Q: The target is a bacterial RelE/ParE family toxin from a type II toxin-antitoxin system: MQCTTHYPTREKVISRTTLRLTDAAASDLAEIWKHIAVEASEEIATRFLTCVVARFDQVLRFPMSGSPRPQLATHLRVIFHDNYAIYYLPRLNEIVIVRVLHGSRDLEAIAEEEGFAL

The starting binder is a nanobody, numbered sequentially along its chain: QVQLVESGGGLVQAGGSLRLSCAASGFTSSILYMGWYRQAPGKEREFVAAIFWGGGSTYYADSVKGRFTISRDNAKNTVYLQMNSLKPEDTAVYYCAVLGFSPSNSGGFYDYWGQGTQVTVSS

The two are predicted to dock like this:
């Protein structure tokens, strides 16, 4: 699988840390898949989502590696894959993927609608 | 321990209908979508339809739009493919597929496939 390389291979993540997606993040991923499937193919869409989700391993291993975005929500952090921003909250025993958004989206409008809330 | 159980295939005359089922079990994490692919003799496997857990949206191959409907029963982790107005060119082995995510420390997507169910549409 072509996108699982080049992230840090440090010590194993403590097995207690889990990852979950909010309903909004799951819907974001579905819309990204559908967009790419229409524009290219379902195979390309699935491969791309596989790469986006592979980035979740980075935040499981390094919860504080993303850049802070406190202007959008308290404790919110972001990492990127291509033109997509992966917004997440690092918590004591879990990583919550809050949104996955194309970089052209209006983040202030989304925040005003509580789009970064759990 | 993920298991996909397909059913509903069979022989039907052109213009007829069939309903395929796929029950998924053993997932401990999020399912992103479930869907159907098919492969006719001598042809490459092709996408048929998908339904997403997030928002419940659906997507269909052009060749089946208007004739096939995918739906789900979340209580049973089951998807259905209602196939109407069947044509001889719909003859194929139909495969259920799941694209899911494991929240374990290894991350990543899993592609899971059923063993397939034969649909034969006679002219």
């Amino acid at each position: 699988m072509q996108c699982t390389t080049h992230y840090p291979t440090r010590e194993k993540v403590i097995s207690r840390t889990t990852l979950r997606l909010t309903d909004a993040a799951a819907s974001d991923l579905a819309e990204i898949w559908k967009h790419i499937a229409v524009e290219a193919s379902e195979e390309i869409a699935t491969r791309f989502l596989t790469c986006v989700v592979a980035r979740f391993d980075q935040v499981l291993r390094f919860p504080m590696s993303g850049s802070p975005r406190p202007q959008l929500a308290t404790h919110l952090r972001v990492i990127f894959h291509d033109n997509y921003a992966i917004y997440y909250l690092p918590r004591l025993n879990e990583i919550v993927i809050v949104r996955v958004l194309h970089g052209s989206r209006d983040l202030e409008a989304i925040a005003e609608e509580e789009g970064f809330a759990l | 321990q993920v298991q996909l159980v397909e059913s509903g295939g069979g022989l039907v005359q052109a213009g007829g209908s069939l309903r395929l089922s796929c029950a998924a079990s053993g997932f401990t994490s999020s399912i992103l979508y479930m869907g159907w692919y098919r492969q006719a003799p001598g042809k490459e496997r092709e996408f048929v339809a998908a339904i997403f857990w997030g928002g419940g949206s659906t997507y269909y191959a052009d060749s089946v739009k208007g004739r096939f409907t995918i739906s789900r029963d979340n209580a049973k982790n089951t998807v259905y493919l209602q196939m109407n107005s069947l044509k001889p060119e719909d003859t194929a082995v139909y495969y259920c597929a799941v694209l899911g995510f494991s929240p374990s420390n290894s991350g990543g997507f899993y592609d899971y496939w059923g063993q397939g169910t034969q649909v034969t549409v006679s002219s």

Where do they meet?

A: Mostly along the target's helices. Binder F47, F52 and Y59 surround target W33, binder Y33 hydrogen-bonds to target T46, and F101 in CDR3 rests on target L19, L21, V53 and F56. All structures and binding effects here are computed predictions, not measurements.

Q: Is S104Y, in CDR3, tolerated without loss of affinity?

A: Yes, predicted affinity even improves, making this mutant the current lead. Serine only grazes target L60, whereas tyrosine packs against target T18. Binder Y37 also gains a hydrogen bond to target E42, and binder S106 meets target D57.

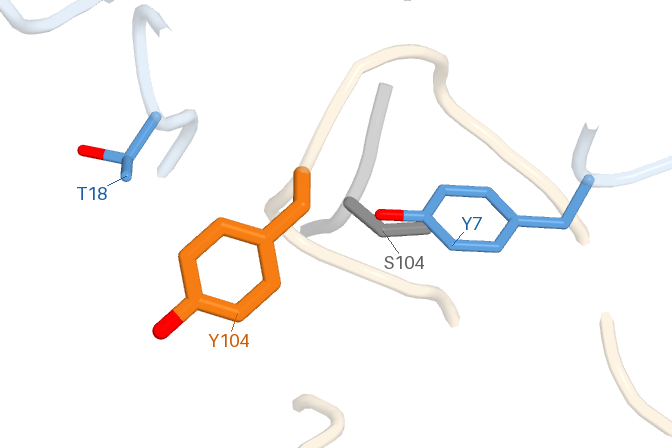
S104Y near target Y7 and T18, with the old side chain gray, the new one orange and target residues blue. Dashes in these pictures mark polar contacts in a single prediction; the description keeps to bonds found in a majority of the models.

Q: Does F101I bind more strongly or weakly than the current lead?

A: More weakly, by prediction. Isoleucine keeps target L21 and V53 but loses L19, suggesting that this hydrophobic patch needs a ring's reach.

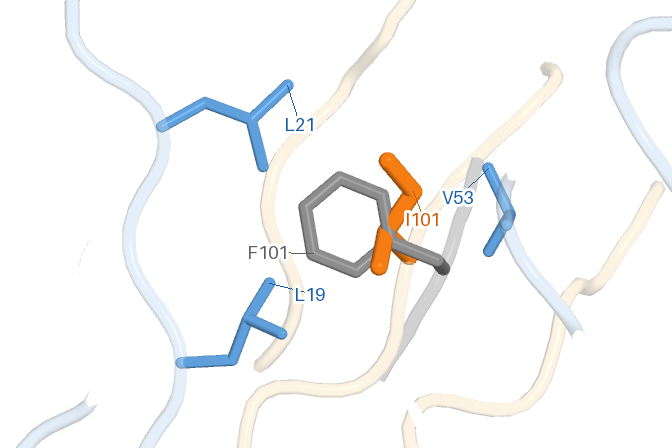
F101I beside target L19, L21 and V53.

Q: Is S57Y in CDR2, together with Y104W, likely to hurt the interaction?

A: Yes, predicted binding falls sharply. Y57 gains packing on target A30 and E31 and a hydrogen bond to E31, but W104 leaves target T18. Binder Y37 loses target E42, and binder P103 loses its backbone hydrogen bond with target L19. Either mutation could be responsible.

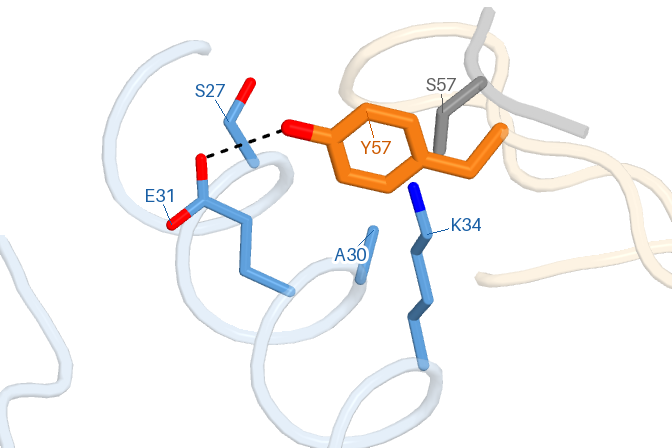
S57Y near target S27, A30, E31 and K34.

Q: Is Y104F tolerated?

A: No, predicted affinity drops. The ring still sits on target T18, though binder S106 loses target D57. The contacts don't explain why the hydroxyl matters.

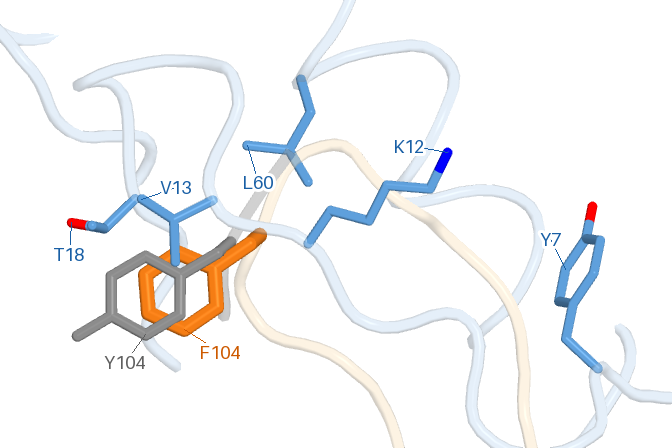
Y104F among target Y7, K12, V13, T18 and L60.

Q: Is the Y59V mutant, in CDR2, stronger or weaker?

A: Much weaker in the prediction, with no reliable placement on the target. Tyrosine lies against target W33 and A37, and valine is probably too short to cover them.

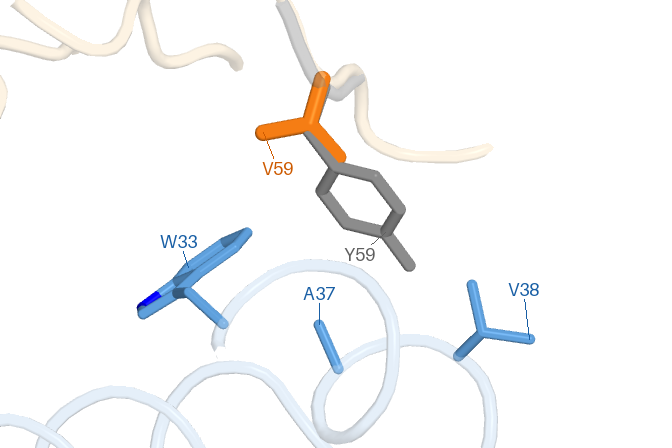
Y59V, overlaid on the earlier pose, near target W33, A37 and V38.

Q: Would F52Y with N105D hurt?

A: Yes, badly, the prediction suggests, and the binding mode becomes uncertain. F52 packs on target A30 and W33, while N105 brushes target D57 and L60. A buried hydroxyl or an acid near D57 could each be costly.

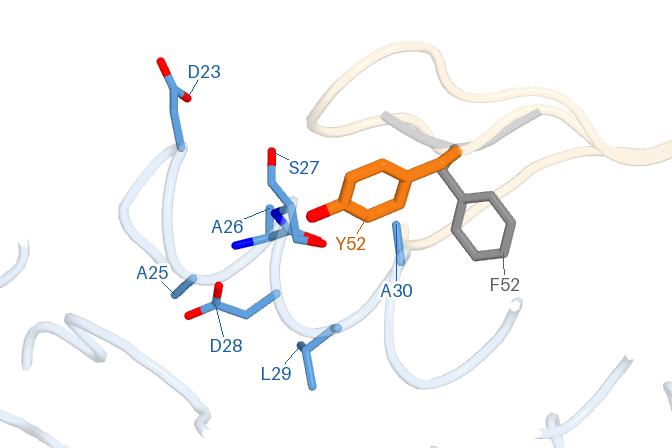
F52Y, overlaid on the earlier pose, near target A26, L29 and A30.

Q: Can the binder tolerate L32E in CDR1 with S57A?

A: No, predicted affinity falls steeply, leaving no trustworthy pose. L32 lightly touches target L21, L29, L49 and V53, and S57 skims target A30 and K34. Charge beside that greasy patch is a plausible cause, though untested alone.

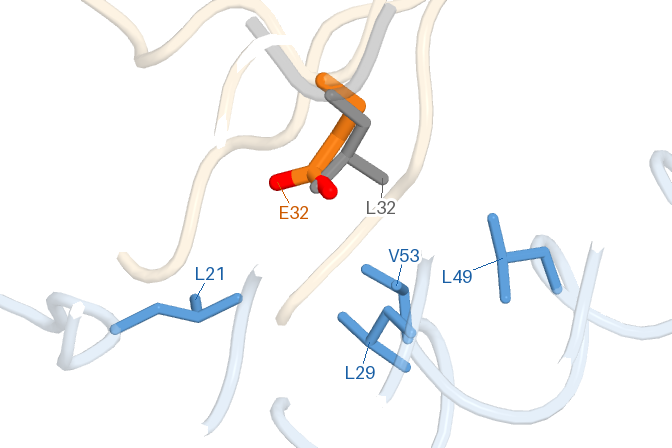
L32E, overlaid on the earlier pose, near target L21, L29, L49 and V53.

Q: Does Y104L make a stronger binder or a weaker one?

A: A far weaker one, as modelled. Leucine's backbone hydrogen-bonds to target K12, but the T18 packing goes, as does binder P103's backbone bond with target L19. The loop apparently sits differently.

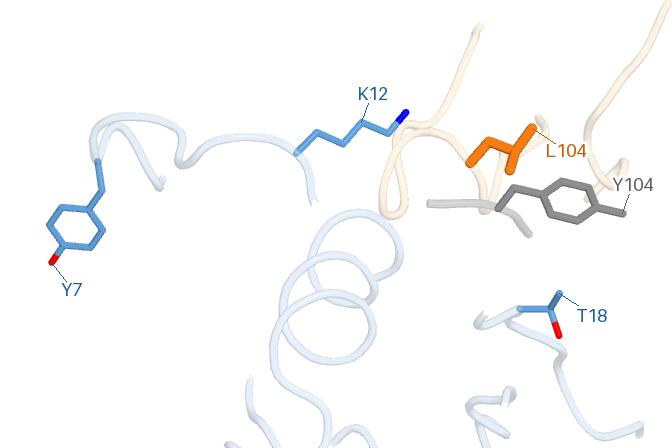
Y104L near target Y7, K12 and T18.

Q: Are F52Y, S57Y, L99P and F101W together likely to do harm?

A: Yes, the predicted loss is large, with no dependable pose. The mutations disturb residues facing target W33, K34, T46 and the L19 patch at once. Proline might also distort the base of CDR3, but no single cause can be assigned.

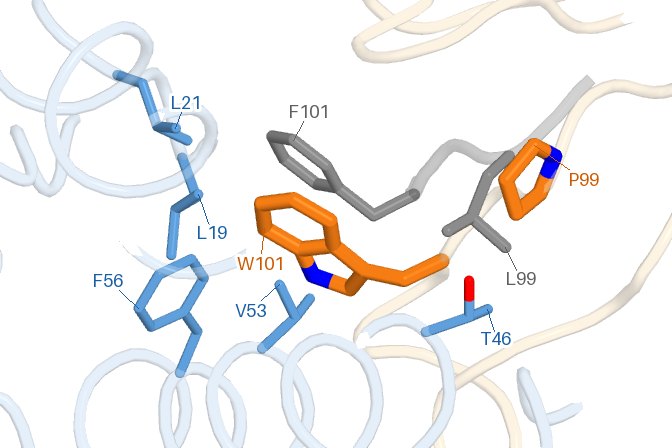
F101W and L99P, overlaid on the earlier pose, near target L19, L21, T46, V53 and F56.

Q: Does affinity survive N105P?

A: Yes, it is predicted to rise, and this mutant becomes the current lead. Proline packs on target L60, which asparagine hardly reaches, and may stiffen the loop. Binder S106 trades packing on target D57 for a backbone hydrogen bond to it. Binder F101 packs on target F56, and binder S57 bonds to target K34.

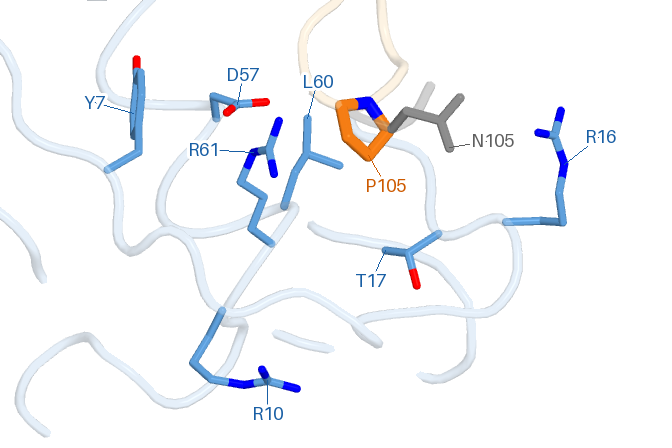
N105P near target T17, D57, L60 and R61.

Q: Is the F101Y and D111Y mutant stronger or weaker than the current lead?

A: Stronger, by prediction, so both mutations carry forward. Y101 keeps target L19, L21 and V53, exchanges F56 for R20, and hydrogen-bonds to the L21 backbone. Y111 packs on target T46, where aspartate has no lasting contact. Either or both may help.

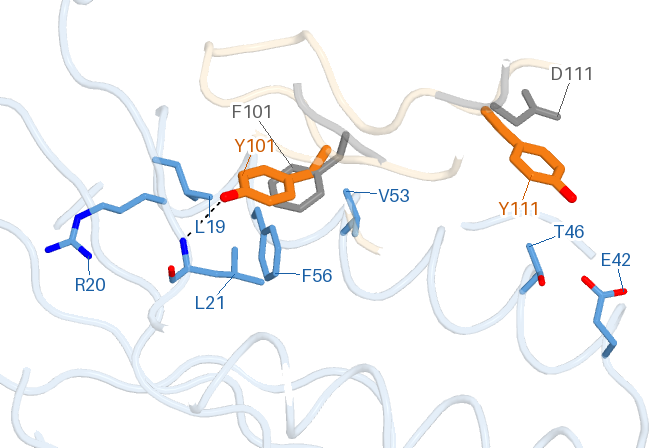
F101Y and D111Y near target L19, R20, L21, T46 and V53.

Q: Would S106Y with F109V hurt?

A: Yes, binding is expected to weaken. V109 keeps target T50 and V53 and adds A54, but Y106 gives up serine's hydrogen bonds to target D57 and R61. Binder Y101 also loses target L21, and P103's backbone bond with target L19 breaks.

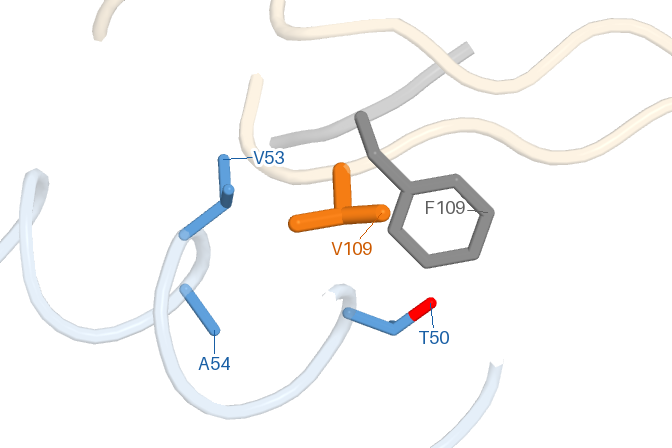
F109V beside target T50, V53 and A54.

Q: Is Y33M, in CDR1, tolerated?

A: No, computed affinity drops sharply. Methionine still touches target W33 but cannot replace tyrosine's hydrogen bond to target T46. The binder shifts, and CDR3 loses its bonds to target L19 and L21.

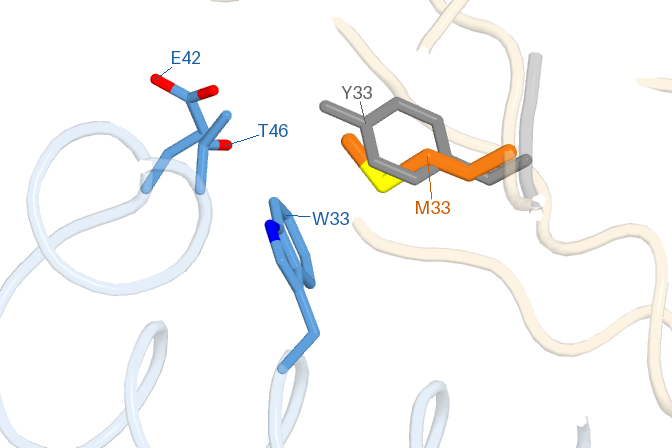
Y33M near target W33, E42 and T46.

Q: Does G55V, in CDR2, strengthen or weaken binding?

A: It weakens predicted binding greatly. Glycine's backbone hydrogen-bonds to target S27, while valine merely skims target D23 and S27. The pose moves, and binder Y101 loses its bond to target L21. This turn probably needs glycine's flexibility or small size.

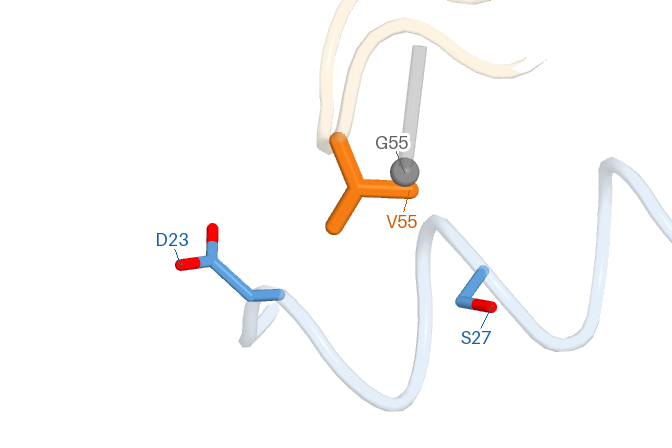
G55V near target D23 and S27.

Q: Are Y33M, G54Q, P103V and Y104R together likely to hurt?

A: No, they are predicted to help, and all four join the current lead. Where glycine barely reaches the target, Q54 hydrogen-bonds to target D23 and the L21 and T22 backbones, and packs on A26. V103 keeps the backbone bond with target L19 and joins R104 on target T18. Binder S102 and Y110 gain contacts, while Y101 and S106 lose bonds to target L21 and D57, respectively.

M33 again keeps target W33 without the T46 bond. Since it is unfavorable alone, the other mutations probably compensate, though none can be credited individually.

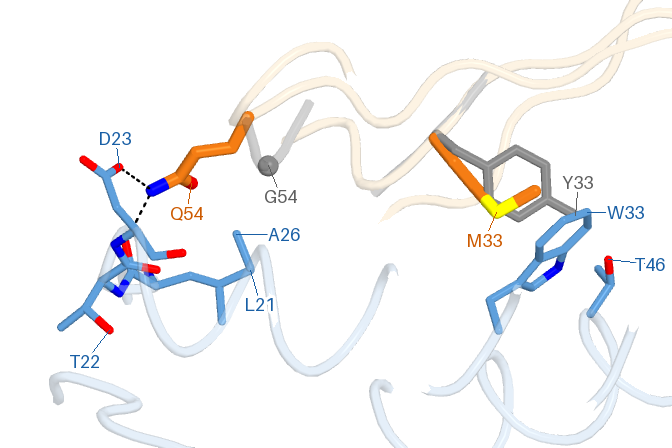
G54Q and Y33M, with the old binder overlaid on the new pose, near target L21, T22, D23, A26, W33 and T46.

Q: Which design is best overall?

A: That last mutant, with a confidently modelled interface and far better predicted binding than the start. It carries Y33M, G54Q, F101Y, P103V, S104R, N105P and D111Y: QVQLVESGGGLVQAGGSLRLSCAASGFTSSILMMGWYRQAPGKEREFVAAIFWQGGSTYYADSVKGRFTISRDNAKNTVYLQMNSLKPEDTAVYYCAVLGYSVRPSGGFYYYWGQGTQVTVSS

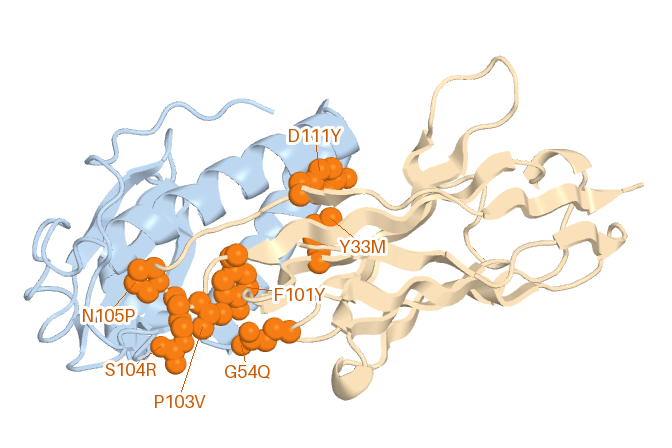
The final complex, with the target pale blue, the binder pale orange and side chains that differ from the start as orange spheres.

Q: What does this target want from a binder?

A: The predictions favor aromatics at binder 47, 52 and 59 around target W33, and a ring at 101 on target L19, L21, V53 and F56. They favor a backbone bond from 103 to target L19, tyrosine or, in the final combination, arginine at 104 against target T18, and proline at 105 against target L60. The best design adds polar partners for target D23, E42 and D57 at binder 54, 37 and 102, with tyrosines at 110 and 111 along the helix.

They disfavor shrinking binder 59 or 101, putting valine at 55, putting leucine or phenylalanine at 104, and swapping Y33 for methionine alone. Acids at 32 or 105 and tyrosine at 52 are suspect, though seen only in combinations.